# Changes to an antibody Fv against a rubrerythrin diiron-binding domain-containing protein

The target was a rubrerythrin diiron-binding domain-containing protein from unclassified Candidatus Omnitrophota.

Target sequence: MLDRHYKQLWETRFLKILESEKEAFLFYKYLIETNKNLLERTKAKPVLEQIMRDEASHARVACKLIRLVRRKKISEREGGNG

Starting Fv, with the heavy (HC) and light (LC) chains each numbered sequentially: VH: QVQLVQSGAEVKKPGSSVKVSCKASGGSLSYYELSWVRQAPGQGLEWMGWIFSFFGILNYAQKFQGRVIITADESSNTAYMELNSLKSEDTAVYYCAKAEADLTPNGGFRFLNAFGIWGQGTMVTVSS VL: DIVLTQTPLSLPVSLGDQASISCRSSQSLVNVNGDTALHWYLQKPGQSPKLLIYKVSNRFSGVPDRFSGSGSGTDFTLKISRVEAEDLGVYFCSQYVSDDSITFGAGTKLELK

Predicted complex (target, then binder):
Amino acid sequence: MLDRHYKQLWETRFLKILESEKEAFLFYKYLIETNKNLLERTKAKPVLEQIMRDEASHARVACKLIRLVRRKKISEREGGNG
Amino acid sequence: QVQLVQSGAEVKKPGSSVKVSCKASGGSLSYYELSWVRQAPGQGLEWMGWIFSFFGILNYAQKFQGRVIITADESSNTAYMELNSLKSEDTAVYYCAKAEADLTPNGGFRFLNAFGIWGQGTMVTVSS
Amino acid sequence: DIVLTQTPLSLPVSLGDQASISCRSSQSLVNVNGDTALHWYLQKPGQSPKLLIYKVSNRFSGVPDRFSGSGSGTDFTLKISRVEAEDLGVYFCSQYVSDDSITFGAGTKLELK
């Protein structure tokens, strides 16, 4: 039994996760591009690149979760109560 | 600065397919969300779907689910939109468009959720 | 889908006039980040749409300050303080609240009297 409010709540949560993963990816890309010398000296670039790959994996999972929530049917007696 | 250049106009018969290309320059297309939007003659704008190829994720508008295929080729920095089972009502200009994001004052990034860079458009005419 | 209703559909003006275009949404446009995802585009004849205003009131890069956006809830307004010839065309409001349904208003044609 999936309540309309719980369906919307979880969709919102997963969408927020997805947006956060996209934004984090852009930020790590920005850090790599603007700090090349520091990252080369500290050997931190491969770590940041691994984090970016992890963000991509997390984004794919979030997308799957969003699709699962969207496909769940609301109770058949659920009218347009608002 | 990113620029988007689309393939040329096409004339198609009903029941056929069209594949429109969108080549990015000035930056890798894999790093941003790219949408396809169409406009029938004298009509408004209709969103078809987006792809974010670095993440390997995409979404289609419900109206086009099952008929549209959006892909990207990172080696050529080119995105594609293929629309199948064409009908006369698919006659439109098809655009690719880049969703924008900005660096925030706090040092993060935030999506603007708005299309700041558009391709020039590709006219697709479906007629017998 | 979220419906955006623009008024008027046609707005005849003289150059130098102030112009005001309304967009009303069928529901809240607040996204998961708490931003109001209502945007304005201008499409000149034979051209692609161009972003003018994002998230209600923010001018996009290169957009003149005679363009301003305002609104709250479900009612939004684009204003042009002094219409110039290059401002003529069709104005669209748009929403991008959720990643699976992006919609546009029907457009408002700004044209000379």
């Amino acid at each position: 039994m999936l309540d309309r409010h719980y369906k919307q709540l979880w969709e919102t949560r997963f969408l927020k996760i997805l947006e956060s993963e996209k934004e984090a990816f852009l930020f790590y890309k920005y850090l790599i591009e603007t700090n090349k010398n520091l990252l080369e000296r500290t050997k931190a670039k491969p770590v940041l690149e691994q984090i970016m790959r992890d963000e991509a994996s997390h984004a794919r999972v979030a997308c799957k979760l969003i699709r699962l929530v969207r496909r769940k049917k609301i109770s058949e007696r659920e009218g347009g109560n608002g | 600065q990113v620029q988007l250049v689309q393939s040329g106009a096409e004339v198609k018969k009903p029941g056929s397919s069209v594949k429109v290309s969108c080549k990015a320059s000035g930056g890798s297309l894999s790093y941003y969300e790219l949408s396809w939007v169409r406009q029938a003659p004298g009509q408004g704008l209709e969103w078809m779907g987006w792809i974010f190829s670095f993440f390997g994720i995409l979404n289609y508008a419900q109206k086009f689910q099952g008929r549209v295929i959006i892909t990207a080729d990172e080696s050529s920095n080119t995105a594609y939109m293929e629309l199948n089972s064409l009908k006369s009502e698919d006659t439109a200009v098809y655009y690719c468009a880049k969703a924008e994001a900005d660096l925030t004052p706090n040092g993060g990034f935030r999506f603007l959720n708005a299309f700041g860079i558009w391709g020039q458009g590709t006219m697709v005419t479906v007629s017998s | 889908d979220i419906v955006l209703t623009q008024t008027p559909l046609s707005l005849p003006v003289s150059l130098g006039d102030q112009a005001s275009i309304s967009c009303r949404s069928s529901q809240s446009l607040v996204n998961v980040n708490g931003d109001t995802a209502l945007h304005w585009y201008l499409q000149k004849p034979g051209q692609s749409p161009k972003l003018l205003i994002y998230k209600v009131s923010n001018r996009f890069s290169g957009v003149p300050d005679r363009f301003s956006g305002s609104g709250s809830g479900t009612d939004f307004t684009l204003k042009i303080s002094r219409v110039e010839a290059e401002d003529l065309g069709v104005y669209f409001c748009s929403q991008y609240v959720s990643d699976d349904s992006i919609t546009f208003g029907a457009g408002t044609k700004l044209e000379l009297k």

All structures and binding outcomes described here came from computation, and none was measured.

## LC p.Asp99Pro

The change LC p.Asp99Pro, in CDR-L3, was predicted to impair binding severely relative to the starting design, which remained the reference. LC Asp99 had rested against target Leu15 and formed a salt bridge with target Arg70. The mutant could not be placed reliably on the target. Proline removes the charge and restricts the backbone, and either effect may have mattered.

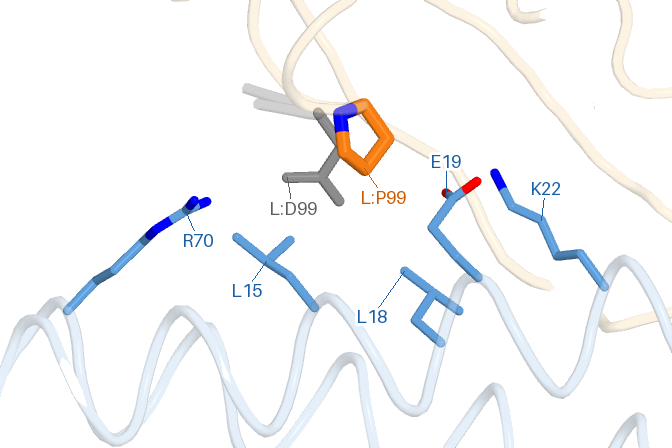
LC p.Asp99Pro is shown with the old side chain in gray, the new one in orange, and target residues including Leu15 and Arg70 in blue. Dashes in these pictures mark polar contacts in a single prediction; only those that persist from model to model count as bonds in the text.

## HC p.Glu33Arg + p.Phe109Thr

Predicted affinity decreased sharply with HC p.Glu33Arg + p.Phe109Thr, and the pair was dropped. HC Glu33 in CDR-H1 had formed a salt bridge with target Lys22, while HC Phe109 in CDR-H3 had covered target Leu26, Phe27 and Tyr30. No dependable complex emerged. Charge repulsion and lost hydrophobic contact were both plausible causes, but they could not be separated.

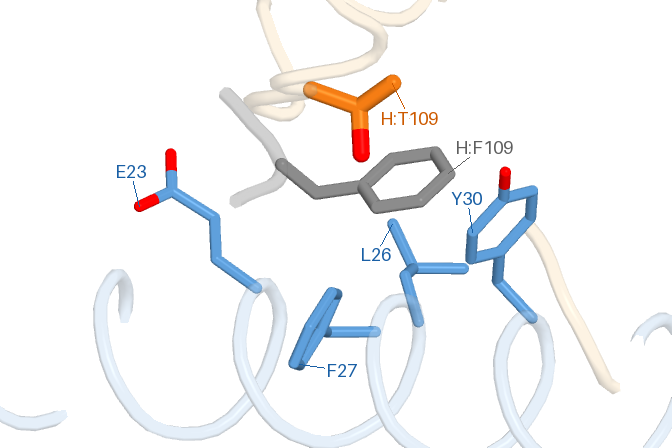
HC p.Phe109Thr is superimposed on the reference pose beside target Leu26, Phe27 and Tyr30.

## HC p.Ile57Tyr

HC p.Ile57Tyr, in CDR-H2, was strongly disfavored by the calculation and was not kept. The isoleucine had lain against target Arg60 and Cys63. A tyrosine ring may have been too bulky there, although the mutant's binding geometry was too uncertain to show this.

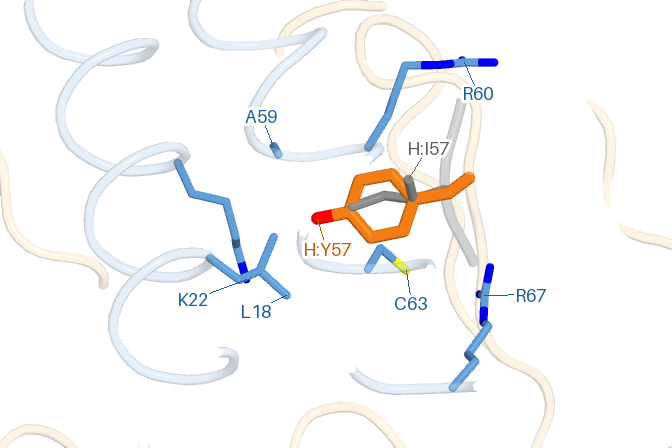
HC p.Ile57Tyr appears with target Ala59, Arg60, Cys63 and Arg67.

## HC p.Phe55Tyr + p.Phe111Lys

With HC p.Phe55Tyr + p.Phe111Lys, predicted affinity was essentially unchanged, and the reference stood. In CDR-H2, Tyr55 kept much of the phenylalanine's packing, including that on target Phe25, Ala56 and Ala59, and added a hydrogen bond to the backbone of target Glu21. In CDR-H3, Lys111 gained a salt bridge with target Glu19, but gave up contact with target Leu26 and brought a positive charge near target Lys22. These gains and losses may have offset one another.

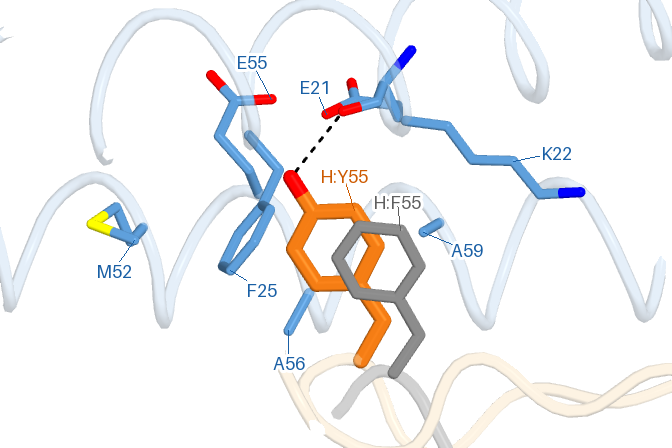
HC p.Phe55Tyr is shown among target Glu21, Phe25, Ala56 and Ala59.

## HC p.Tyr31Val + p.Phe52Leu

The combination HC p.Tyr31Val + p.Phe52Leu was computed to be unfavorable and was set aside. Both rings had touched target Phe25, with Tyr31 of CDR-H1 also reaching target Lys29 and Phe52 of CDR-H2 reaching target Lys22. Smaller side chains may have left this patch poorly covered, but the mutant gave no trustworthy pose, and neither change could be blamed alone.

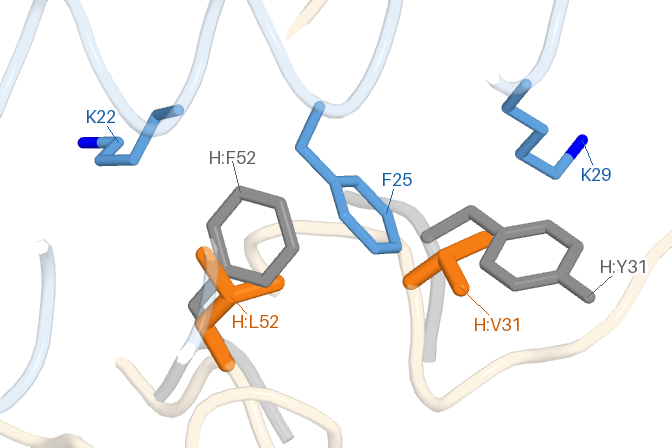
HC p.Tyr31Val + p.Phe52Leu is drawn with target Lys22, Phe25 and Lys29.

## HC p.Ala101Phe

HC p.Ala101Phe, in CDR-H3, was computed to be about neutral and was not adopted. Whereas alanine had only grazed target Leu26, phenylalanine pressed against target Lys22, Glu23 and Leu26. Elsewhere, LC Asn33 gained a hydrogen bond to target Glu19, and HC Leu103 lost contact with target Tyr30. Extra packing at one position thus brought no net predicted benefit.

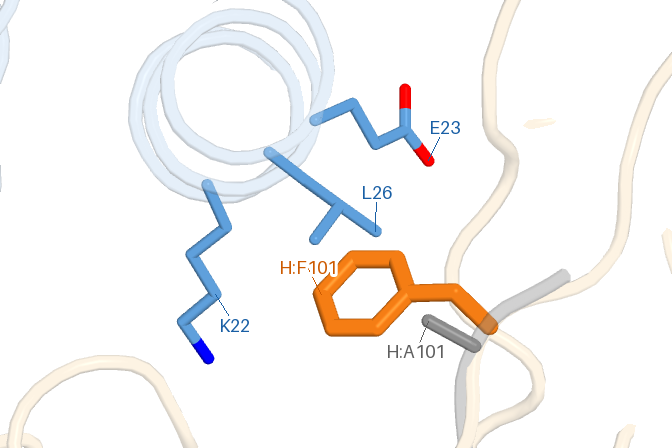
HC p.Ala101Phe appears beside target Lys22, Glu23 and Leu26.

## HC p.Phe55Tyr + p.Ile57Glu

Predicted affinity was lower for HC p.Phe55Tyr + p.Ile57Glu, so the reference was retained. The original CDR-H2 residues had covered a surface running from target Phe25 across Ala56 and Ala59 to Arg60 and Cys63. The new contacts could not be established. Because HC Tyr55 had been tolerated in another pairing, suspicion fell on placing a charged glutamate at a packing position, although that change was not tested alone.

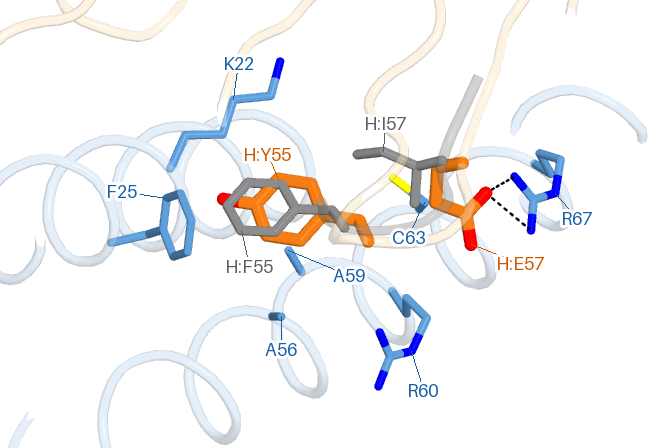
HC p.Phe55Tyr + p.Ile57Glu is shown with target Phe25, Ala56, Ala59, Arg60 and Cys63.

## HC p.Phe55Leu + p.Phe109Tyr

HC p.Phe55Leu + p.Phe109Tyr was predicted to improve binding, and this mutant became the reference. HC Leu55 no longer reached target Glu21, but preserved the packing on target Lys22, Phe25, Ala56 and Ala59 and the backbone hydrogen bond to target Arg60. HC Tyr109 covered target Leu26, Phe27 and Tyr30 as phenylalanine had, while LC Asp99 gained contact with target Leu18. These small differences did not clearly explain the result, and this mutant alone could not assign the credit.

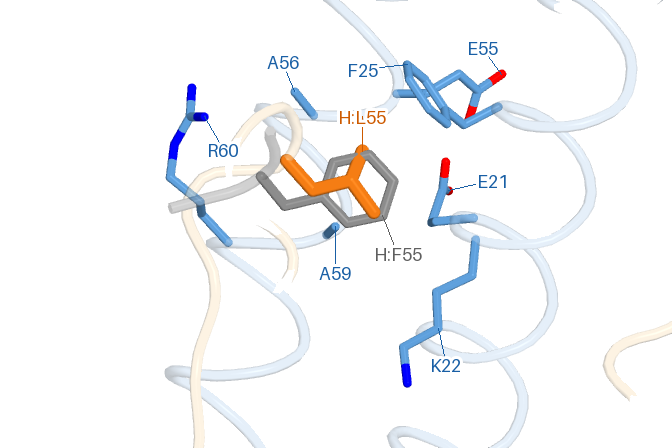
HC p.Phe55Leu is drawn among target Glu21, Lys22, Phe25, Ala56 and Ala59.

## HC p.Tyr31Asp

Predicted affinity increased with HC p.Tyr31Asp, which was carried forward. Like tyrosine, the aspartate in CDR-H1 touched target Phe25 and Lys29, but it also formed a salt bridge with that lysine. This attraction apparently outweighed the nearby like charge of the target's own Glu33. An aromatic ring was evidently not required at this position.

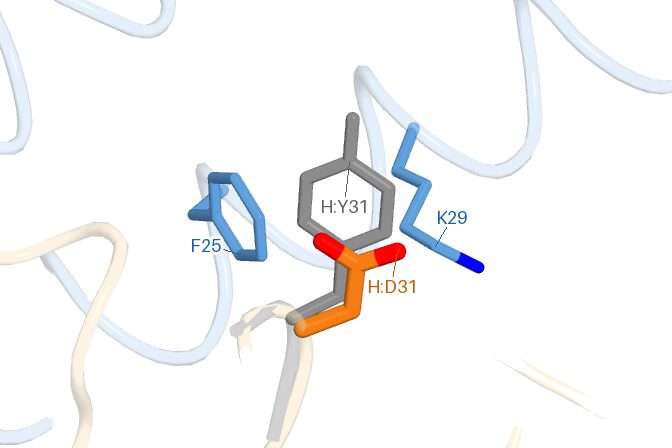
HC p.Tyr31Asp appears with target Phe25 and Lys29.

## LC p.Asn33Ser

The CDR-L1 change LC p.Asn33Ser left predicted affinity about the same and was not retained. Asparagine had made only glancing contact with target Lys16, Glu19 and Glu23. Serine formed a hydrogen bond to target Glu19, but HC Asn113 lost its bond to the same residue, suggesting that one partner had simply replaced another.

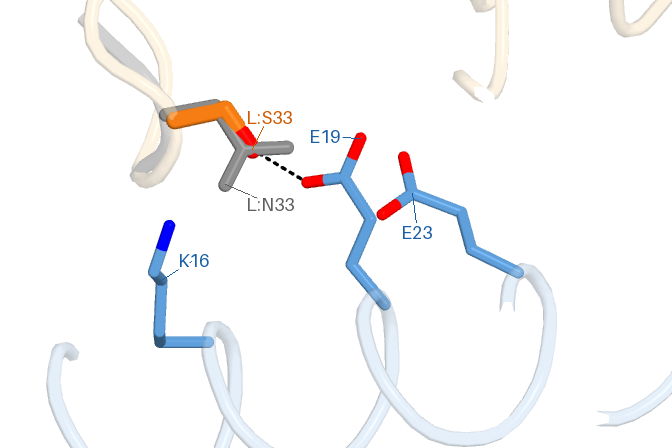
LC p.Asn33Ser is shown near target Lys16, Glu19 and Glu23.

## HC p.Phe111Trp

The calculation favored HC p.Phe111Trp, and the change entered the reference. Beforehand, this CDR-H3 phenylalanine had lain against target Glu19 and Glu23, with a backbone hydrogen bond to the latter. Tryptophan instead rested on target Lys22 and Leu26 and hydrogen-bonded to the backbone of that lysine. Its larger ring system, which carries a hydrogen-bond donor, may have suited this partly polar helix surface.

Neighboring contacts shifted too. HC Ala101 and Leu103 met target Leu26, and LC Asn33 bonded to target Glu23. In exchange, HC Phe52, Leu103 and Asn113 lost their respective contacts with target Lys22, Tyr30 and Glu19.

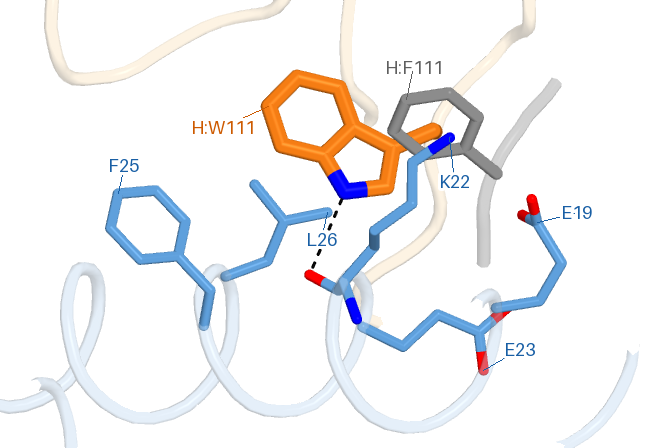
HC p.Phe111Trp is drawn with target Glu19, Lys22, Glu23 and Leu26.

## HC p.Phe52Gln + p.Leu55Val

HC p.Phe52Gln + p.Leu55Val was computed to be highly unfavorable and was discarded. Both CDR-H2 residues had leaned on target Phe25, and the leucine had also reached target Lys22, Ala56 and Ala59. The mutant had no well-defined binding mode. A polar glutamine together with a shorter valine probably weakened this hydrophobic cluster, though their separate effects were unknown.

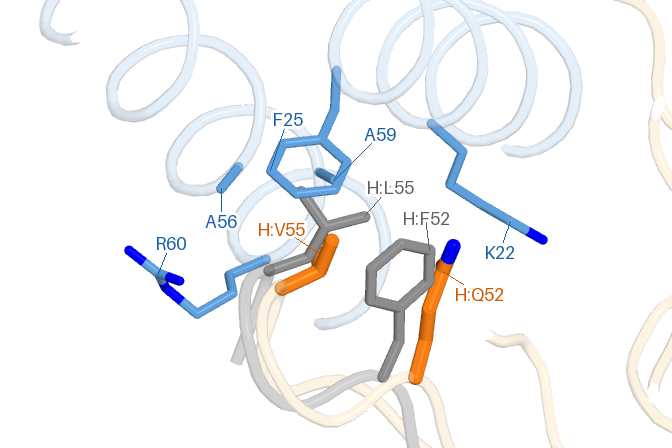
HC p.Phe52Gln + p.Leu55Val appears beside target Lys22, Phe25, Ala56 and Ala59.

## HC p.Tyr109Phe

The reversion HC p.Tyr109Phe was predicted to impair binding, so tyrosine stayed. Either ring covered target Leu26, Phe27 and Tyr30, and direct packing therefore did not explain the difference. However, HC Leu103 lost contact with target Leu26, and the hydrogen bonds from HC Trp111 to target Lys22 and from LC Asn33 to target Glu23 disappeared. This mutant isolated a contribution from the tyrosine hydroxyl in this background, perhaps through the positioning of CDR-H3.

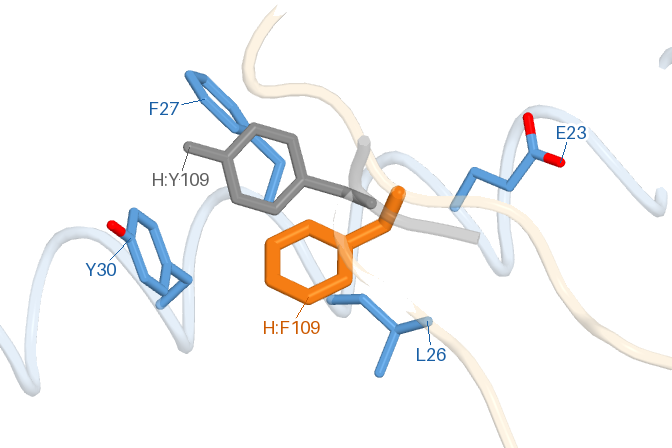
HC p.Tyr109Phe is shown against target Leu26, Phe27 and Tyr30.

## LC p.Asp99Ala

With LC p.Asp99Ala, predicted affinity decreased, and aspartate was retained. Alanine only brushed target Leu18, whereas aspartate had contacted target Leu15 and Leu18 and paired with target Arg70. LC Asp100 also lost its packing against that arginine, although HC Pro105 gained contact with target Tyr30. As with proline at LC position 99, loss of the salt bridge offered a likely explanation, here alongside reduced packing.

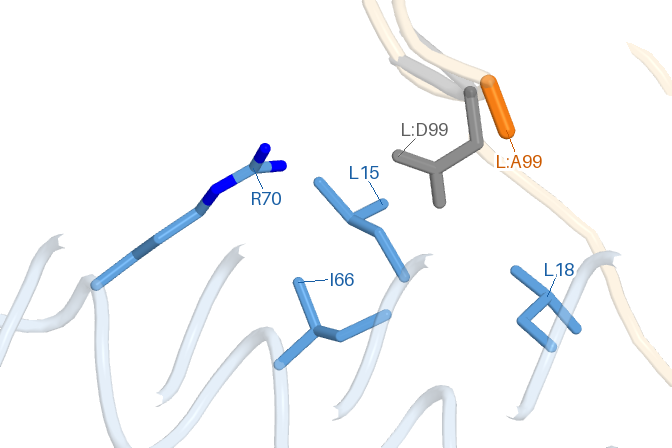
LC p.Asp99Ala is drawn with target Leu15, Leu18, Ile66 and Arg70.

## HC p.Phe54Val + LC p.Asp99Tyr

Predicted affinity was much lower for HC p.Phe54Val + LC p.Asp99Tyr, and neither change was kept. In CDR-H2, Val54 still touched target Phe25 but no longer reached target Met52. LC Tyr99 lay against target Leu15, Leu18 and Ile66 but lacked the salt bridge to target Arg70. Among other shifts, HC Asp31 withdrew from target Phe25, and HC Ala101 and Leu103 from target Leu26. The added contacts apparently did not compensate, though the loss could not be divided between the two changes.

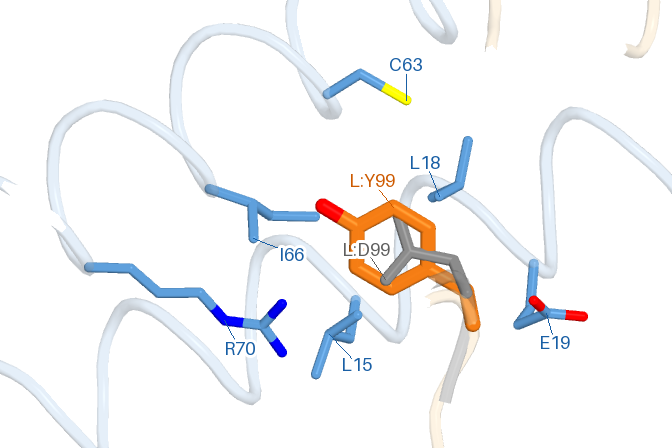
LC p.Asp99Tyr appears among target Leu15, Leu18, Ile66 and Arg70.

## HC p.Tyr31Asp + p.Phe55Leu + p.Phe109Tyr + p.Phe111Trp

The best design overall combined these four HC changes with the original LC. Its predicted affinity was much higher than that of the starting design, and its interface was modelled with confidence.

Final sequence: VH: QVQLVQSGAEVKKPGSSVKVSCKASGGSLSDYELSWVRQAPGQGLEWMGWIFSFLGILNYAQKFQGRVIITADESSNTAYMELNSLKSEDTAVYYCAKAEADLTPNGGYRWLNAFGIWGQGTMVTVSS VL: DIVLTQTPLSLPVSLGDQASISCRSSQSLVNVNGDTALHWYLQKPGQSPKLLIYKVSNRFSGVPDRFSGSGSGTDFTLKISRVEAEDLGVYFCSQYVSDDSITFGAGTKLELK

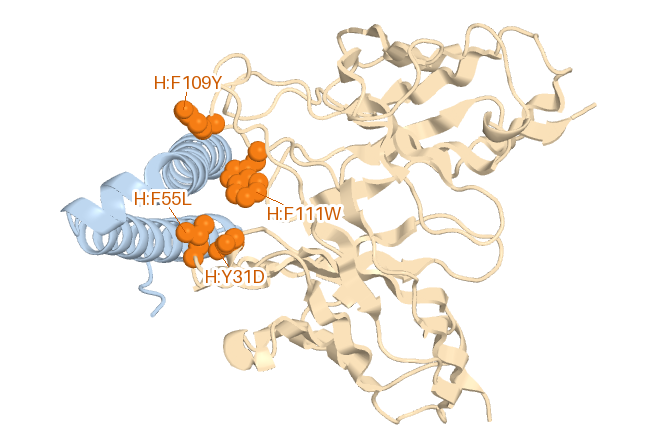
The whole final complex is shown with the target in pale blue, the binder in pale orange, and the side chains that differ from the start as orange spheres.

The predictions favored a binder that laid hydrophobic side chains across the target's helices and matched the surrounding charges. In CDR-H2, HC Phe52, Phe54, Leu55 and Ile57 together covered target Phe25, Met52, Ala56, Ala59 and Cys63. In CDR-H3, aromatic residues with a polar group, HC Tyr109 and Trp111, were each preferred to phenylalanine around target Leu26.

Acidic residues met the target's positive charges: HC Asp31 paired with target Lys29, HC Glu33 with target Lys22, and LC Asp99 and Asp100 with target Arg70. Conversely, HC Arg110 paired with target Glu23.

The calculations argued against replacing LC Asp99 or putting tyrosine at HC position 57. They also disfavored paired changes that shrank HC Phe52 or Phe54, put a negative charge at HC position 57, or reversed the charge of HC Glu33 while removing the ring at HC position 109. A new contact that came at the expense of an existing one often left predicted affinity where it had been.